The target is a DUF86 domain-containing protein from Actinomycetota.

Target sequence: MTRSRVDERLLFLAATLAEMADLCARGRAVYDSDIAVARACQFGVIRLAADLERLGDDWLSAHPEVPLRLIKGMRNRIAHNYWLVDDDIVWSVVETHAPELHRQLSPEIEAARQRLDGGTTATP

Starting minibinder sequence: PMSVVAAYVRDVFLSKGSVTPAEVIRFAIKHRGDEPIDDIVEDLGNLFDPDELAEIRSALERQ

Predicted starting complex, target first:
Amino acid sequence: MTRSRVDERLLFLAATLAEMADLCARGRAVYDSDIAVARACQFGVIRLAADLERLGDDWLSAHPEVPLRLIKGMRNRIAHNYWLVDDDIVWSVVETHAPELHRQLSPEIEAARQRLDGGTTATP
Amino acid sequence: PMSVVAAYVRDVFLSKGSVTPAEVIRFAIKHRGDEPIDDIVEDLGNLFDPDELAEIRSALERQ
Repeated sequence: MTRSRVDERLLFLAATLAEMADLCARGRAVYDSDIAVARACQFGVIRLAADLERLGDDWLSAHPEVPLRLIKGMRNRIAHNYWLVDDDIVWSVVETHAPELHRQLSPEIEAARQRLDGGTTATP
Repeated sequence: PMSVVAAYVRDVFLSKGSVTPAEVIRFAIKHRGDEPIDDIVEDLGNLFDPDELAEIRSALERQ
């Protein structure tokens, strides 16, 4: 996989993580009381799993800090056994794991953004 | 209604941020008692992917 393709996929991941941060800022009480927010959080987990899988096995092997087991497990539960979804675990992804992942990947995401912008720096 | 093993594992996860299949197996061997393995594995599906759940199941069935 080319660096440019990896960089583009990292920006998709960054967008998912930013959206999940907005959901986190709504707070757990809003998650508990507003089904639309809860479903958006669950779909954020589904997007996060897909974004990570699209980065490929080589990238994932180089990033053992990614909580891939948890994210894939929650994705599978949401998709196939939704009546068994544990809201505390979903919220831990939104409140703790996604923000931590975003922080850990921030230098790599920023470098990817600069590489893609550097190829078009004369263009706004 | 959650199994005692799964409830403990969930509490460890929520407090520490992670838990491994090996830690679950070690705890369950010592503390499962008569809890059905199927119930434990079903409850752990929020924390582990299917391959890891199969690993945990296989290890507990060998006890």

All structures and effects on binding described here are predicted by computation, and none has been measured experimentally.

## Candidate 1: N46S

In the starting design, the first template for edits, Asn46 of helix 3 contacts target Met74, Asp86 and Ile89 and hydrogen-bonds to the backbone of target Leu84 and Asp86. The predicted effect of N46S is strongly negative. No reliable bound arrangement emerges, perhaps because serine is too short to make the same hydrogen bonds.

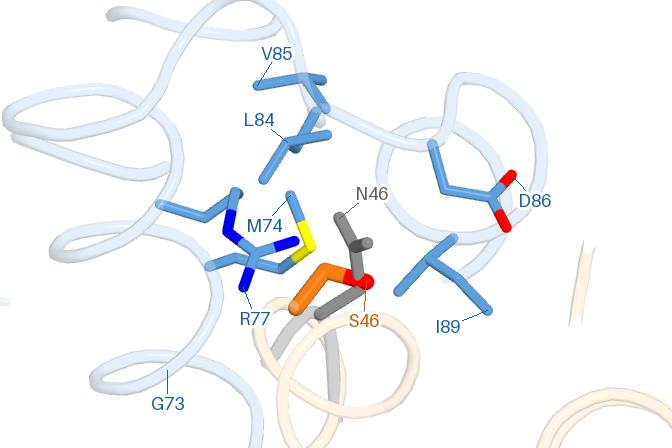
N46S overlaid on the template's pose near target Met74, Leu84, Asp86 and Ile89, with the old side chain gray, the new one orange and target residues blue. Throughout, dashed lines are the polar contacts of just the one model drawn; the text goes by what most predictions agree on, which may be fewer bonds.

## Candidate 2: G17H

Gly17, in a binder loop, only grazes target His97. G17H is computed to be unfavorable, and the binder's placement becomes uncertain. So light a contact explains little, though the loop may benefit from glycine's flexibility.

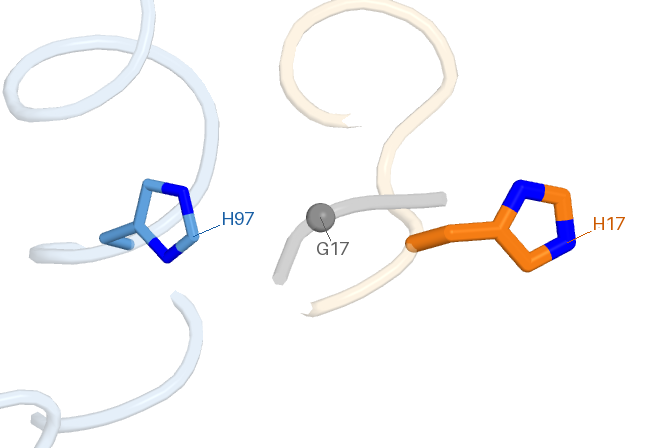
G17H overlaid on the template's pose, beside target His97.

## Candidate 3: L47Q

Leu47 of binder helix 3 rests against target Ile89, and its backbone hydrogen-bonds to target Arg69. L47Q has a large negative predicted effect and yields no dependable complex. A polar amide is probably a poor partner for the hydrocarbon side chain of Ile89.

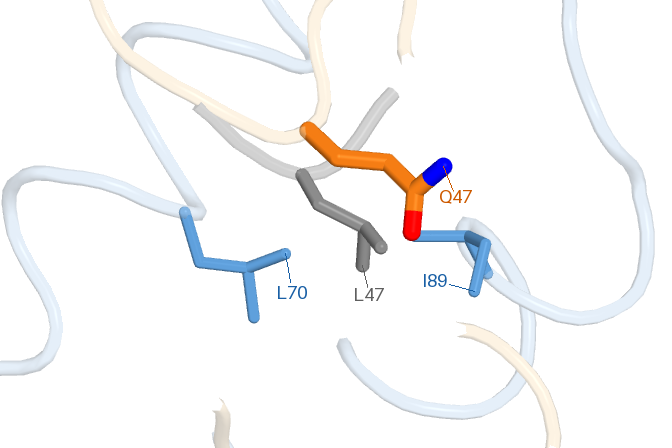
L47Q overlaid on the template's pose, near target Leu70 and Ile89.

## Candidate 4: F13H, N46W and D49L

Phe13 of binder helix 1 contacts target Leu70, Ile89 and His97. Binder Asn46 bonds to the target backbone, while loop residue Asp49 brushes target Arg69, Lys72 and Gly73. Together, the edits are computed to be strongly unfavorable, leaving no well-defined pose. Lost hydrophobic contact at position 13 or crowding at 46 could contribute, but the effects cannot be separated.

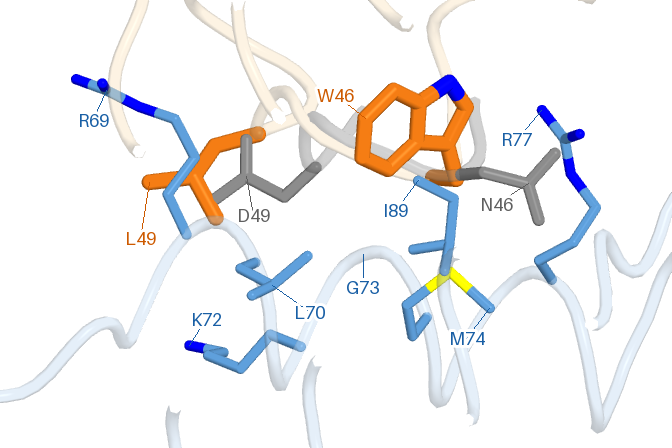
N46W and D49L among target Arg69, Lys72, Met74, Arg77 and Ile89.

## Candidate 5: R10K

Arg10 of binder helix 1 lies against target Asp86 and Asp88, forming salt bridges with both. The predicted effect of R10K is positive, and this candidate becomes the template.

Lys10 keeps both bridges. Elsewhere, the backbone of binder Gly17 gains a hydrogen bond to target His97, and binder Asp49 gains a salt bridge with target Arg69, while binder Phe13 and Leu14 lose contact with target Ile89. The shorter cation may let the binder settle differently while still pairing with the acidic patch.

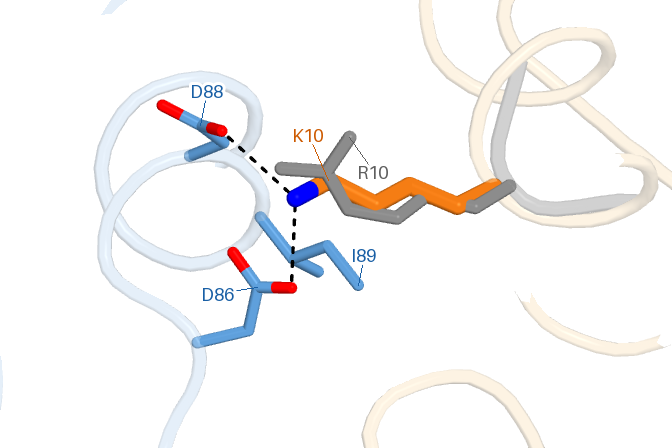
R10K with target Asp86, Asp88 and Ile89.

## Candidate 6: N46Q

Binder Asn46 now touches target Val85 as well as Met74, Asp86 and Ile89, and retains its bonds to the target backbone. N46Q is computed to be highly unfavorable, with no trustworthy placement of the binder. Glutamine keeps the amide but adds a methylene, which suggests that the amide's exact position matters.

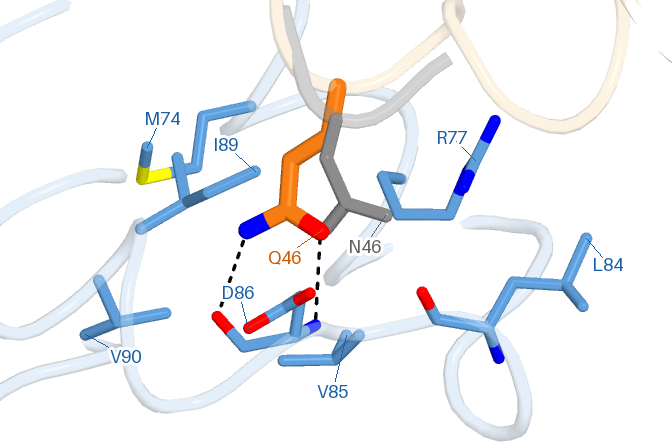
N46Q amid target Met74, Leu84, Val85, Asp86 and Ile89.

## Candidate 7: P50L

Pro50, at the start of binder helix 4, sits against target Asn76. P50L has a strongly positive predicted effect and joins the template. Leu50 makes only glancing contact with Asn76, so the contacts do not explain the gain. Releasing proline's backbone constraint might help the binder adopt a more suitable local shape.

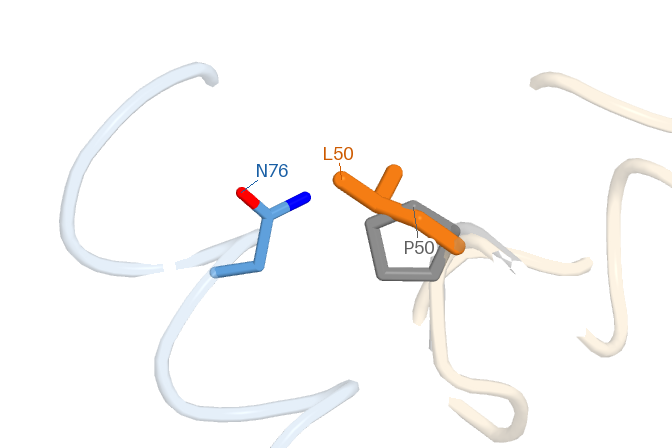
P50L beside target Asn76.

## Candidate 8: S3T, V9A and E52D

Binder Ser3, in a loop, and Val9, in helix 1, have no persistent target contact. Glu52 of helix 4 lies along target Arg69 and forms a salt bridge with it. The combination is computed to be favorable, and all three edits enter the template.

Asp52 keeps the bridge without the packing, and Thr3 and Ala9 stay off the interface. Binder Phe13 regains target Ile89, while binder Asp49 loses its bridge to Arg69. No single edit can be credited.

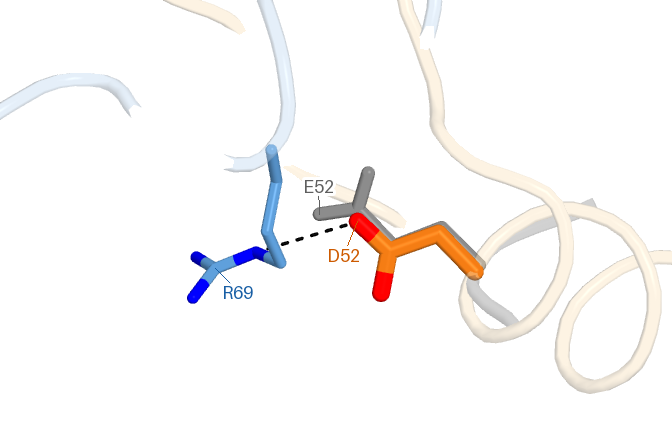
E52D beside target Arg69.

## Candidate 9: D52P

Asp52 of binder helix 4 pairs with the positive charge of target Arg69. For D52P, the predicted effect is strongly negative, and the bound arrangement is unresolved. Proline removes the charge, but it also restricts the backbone and lacks an amide hydrogen, so a distorted helix may be responsible.

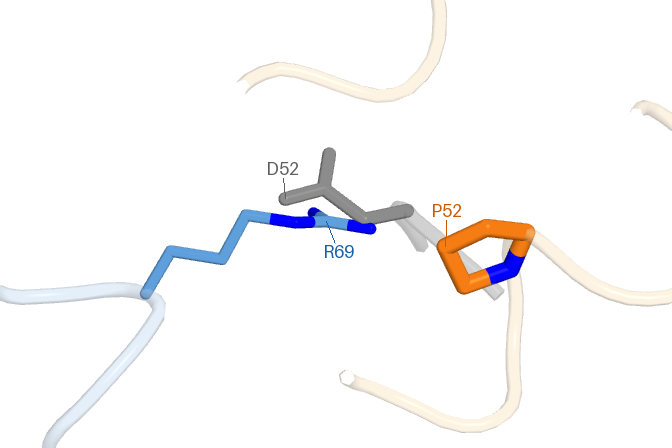
D52P near target Arg69.

## Candidate 10: N46Q

This edit recurs on the updated template, where binder Asn46 still bonds to the backbone of target Leu84 and Asp86. It is computed to be unfavorable.

This time a pose is defined. Gln46 contacts target Met74, Arg77, Val85, Asp86 and Ile89, keeps the Asp86 hydrogen bond and adds a backbone-to-backbone bond with Met74. The Leu84 bond is lost, however, suggesting that extra contacts do not make up for asparagine's fit.

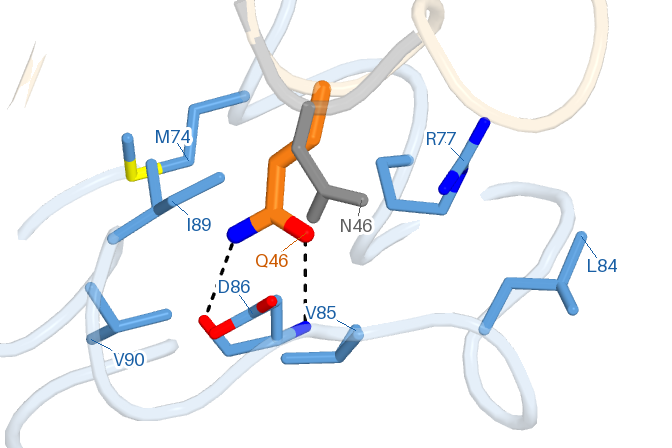
N46Q with target Met74, Arg77, Leu84, Val85, Asp86 and Ile89.

## Candidate 11: L47K

Binder Leu47 makes a hydrophobic contact with target Ile89. The predicted effect of L47K is large and negative, and the binder cannot be placed with confidence. As with glutamine, a polar end group probably suits this nonpolar spot poorly, and burying a charge would add to the cost.

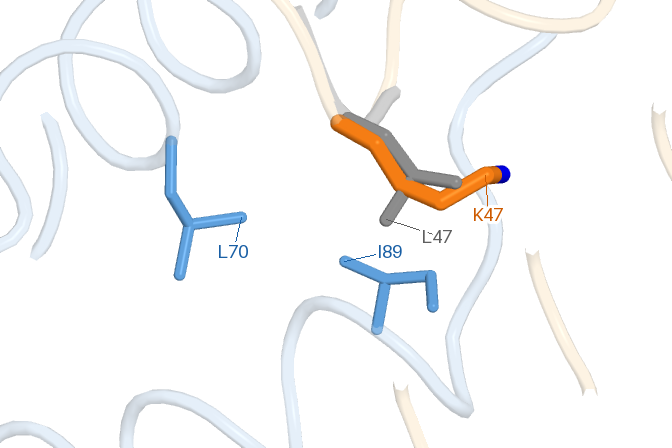
L47K near target Leu70 and Ile89.

## Candidate 12: G17N

Binder Gly17 now hydrogen-bonds through its backbone to target His97. G17N is computed to be strongly unfavorable, with no convincing complex. Asparagine may shift the loop that presents this bond, although there are no reliable contacts to confirm it.

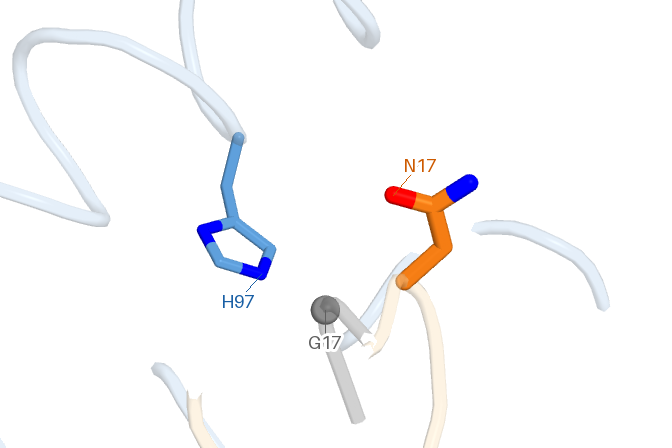
G17N overlaid on the template's pose, next to target His97.

## Candidate 13: M2L, L47F and F48N

In the binder's loops, Met2 lightly touches target Asp86, and Phe48 skims target Arg69 and Gly73. Binder Leu47 meets target Ile89. The joint predicted effect is strongly negative, and no reliable pose results. An aromatic ring may crowd position 47, or losing Phe48 may loosen the binder's own packing, but neither edit is tested alone.

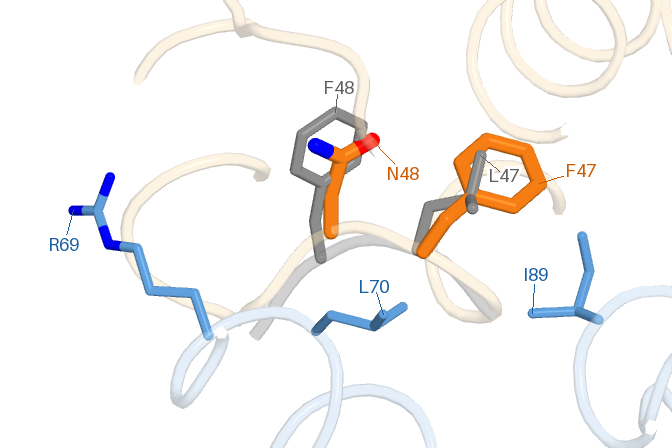
L47F and F48N with target Arg69, Leu70 and Ile89.

## Candidate 14: E42W

Glu42 of binder helix 3 contacts target Leu84, and its backbone hydrogen-bonds to target Arg77. E42W is computed to be unfavorable.

Trp42 preserves both interactions and also reaches target Asn81. Binder Asp52 gains packing against target Arg69, but binder Asn46 loses target Val85. The bulky ring may disturb the seating of Asn46, or a negative charge may be useful near Arg77.

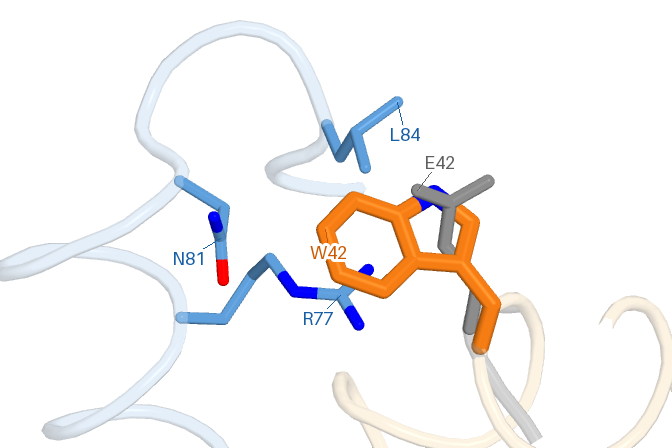
E42W among target Arg77, Asn81 and Leu84.

## Candidate 15: D49W

Asp49, in the loop before binder helix 4, leans on target Arg69. The predicted effect of D49W is roughly neutral, so the template stands. Trp49 spreads across target Arg69, Lys72 and Asn76, and binder Asp51 gains a salt bridge with Arg69. These additions may merely offset the removal of an acid near basic residues.

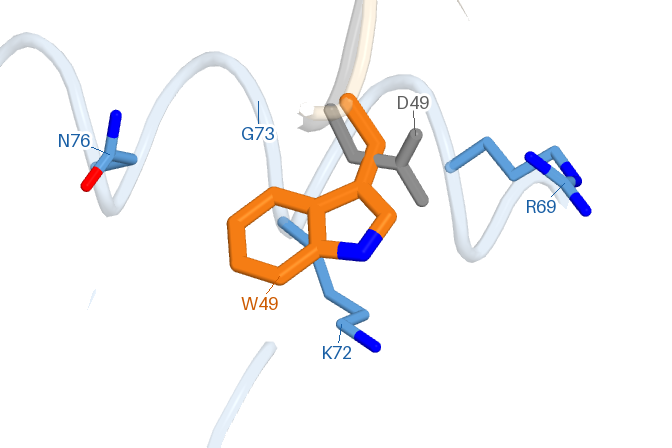
D49W with target Arg69, Lys72, Gly73 and Asn76.

## Candidate 16: G17A

This edit adds a methyl group to binder Gly17, whose backbone bonds to target His97. Its predicted effect is negative. Ala17 keeps the hydrogen bond, so the contacts leave the result unexplained. The loop may prefer a backbone shape that glycine adopts more easily.

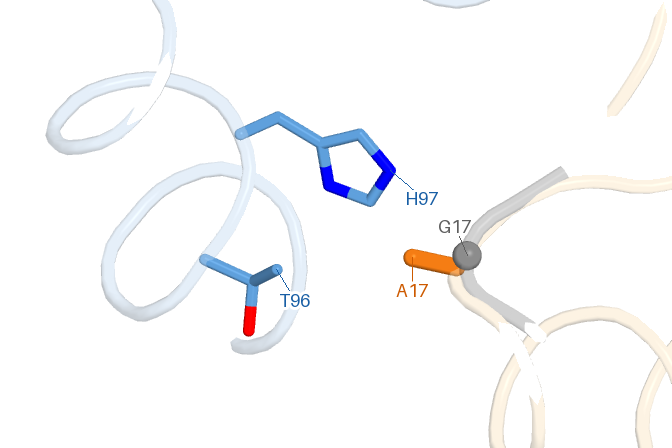
G17A beside target Thr96 and His97.

## Candidate 17: G17K, L47I and D52E

Binder Gly17, Leu47 and Asp52 engage target His97, Ile89 and Arg69, respectively. Editing all three is computed to make little difference, and the template is retained.

Lys17 keeps the backbone bond and adds contact with target Thr96, while Ile47 maintains the Ile89 contact. Glu52 lies against Arg69 without a salt bridge, which binder Asp49 now supplies. Glycine is thus not indispensable at position 17 in this combination. The Thr96 contact may compensate for its loss, though gains and losses among the edits could also cancel.

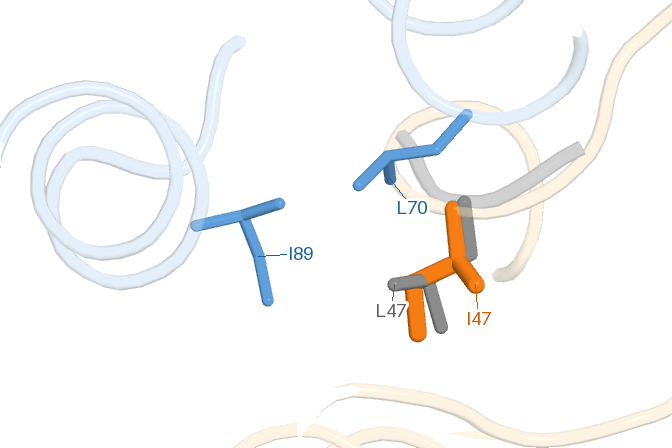
L47I near target Leu70 and Ile89.

## Candidate 18: D52L

Binder Asp52 forms a salt bridge with target Arg69. D52L leaves predicted binding about the same and is not carried forward. Leu52 rests against Arg69, and binder Asp49 takes over the bridge. Neighboring acids appear able to share this role, which points to backbone disruption as the likelier problem with D52P.

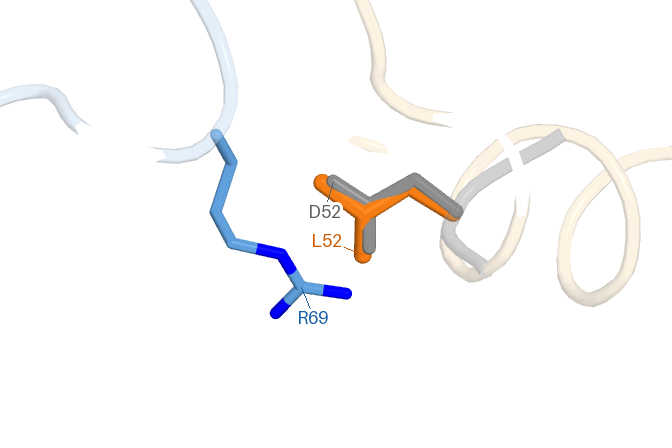
D52L next to target Arg69.

## The best design and what the target favors

Candidate 8 ranks best overall and is computed to be far more favorable than the start. It carries S3T, V9A, R10K, P50L and E52D, and its interface is predicted with confidence.

Final sequence: PMTVVAAYAKDVFLSKGSVTPAEVIRFAIKHRGDEPIDDIVEDLGNLFDLDDLAEIRSALERQ

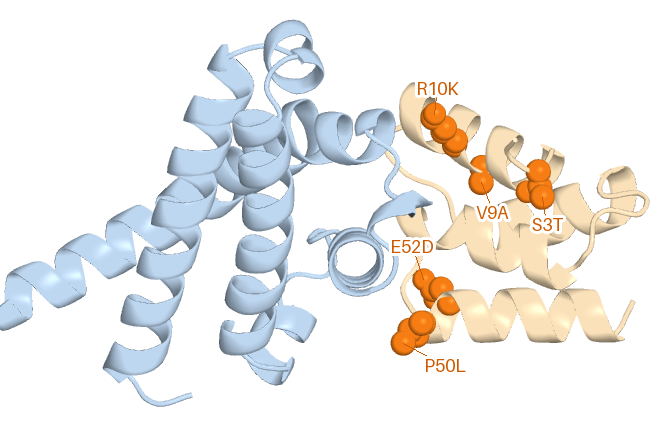
The final complex, with the target pale blue, the binder pale orange and side chains that differ from the start as orange spheres.

The predictions favor a binder that combines precise hydrogen bonding with hydrophobic contact around target Ile89. Binder position 46 is best as asparagine, bonded to the backbone of target Leu84 and Asp86, since both shorter serine and longer glutamine fare worse. Position 47 calls for an aliphatic side chain, leucine or possibly isoleucine. Binder Phe13 covers target Leu70, Ile89, Ser92 and His97, and binder Leu14 touches target Asp88, though neither contribution is isolated.

Complementary charges flank these contacts. Lysine is favored over arginine at binder position 10, facing target Asp86 and Asp88, and an acid at binder position 49 or 52 can pair with target Arg69. Within the binder, the predictions also prefer glycine at 17, glutamate over tryptophan at 42 and, strongly, leucine over proline at 50. They argue against polar or charged residues at 47 and proline at 52, and show no benefit from the extra contacts that tryptophan makes at 42 or 49.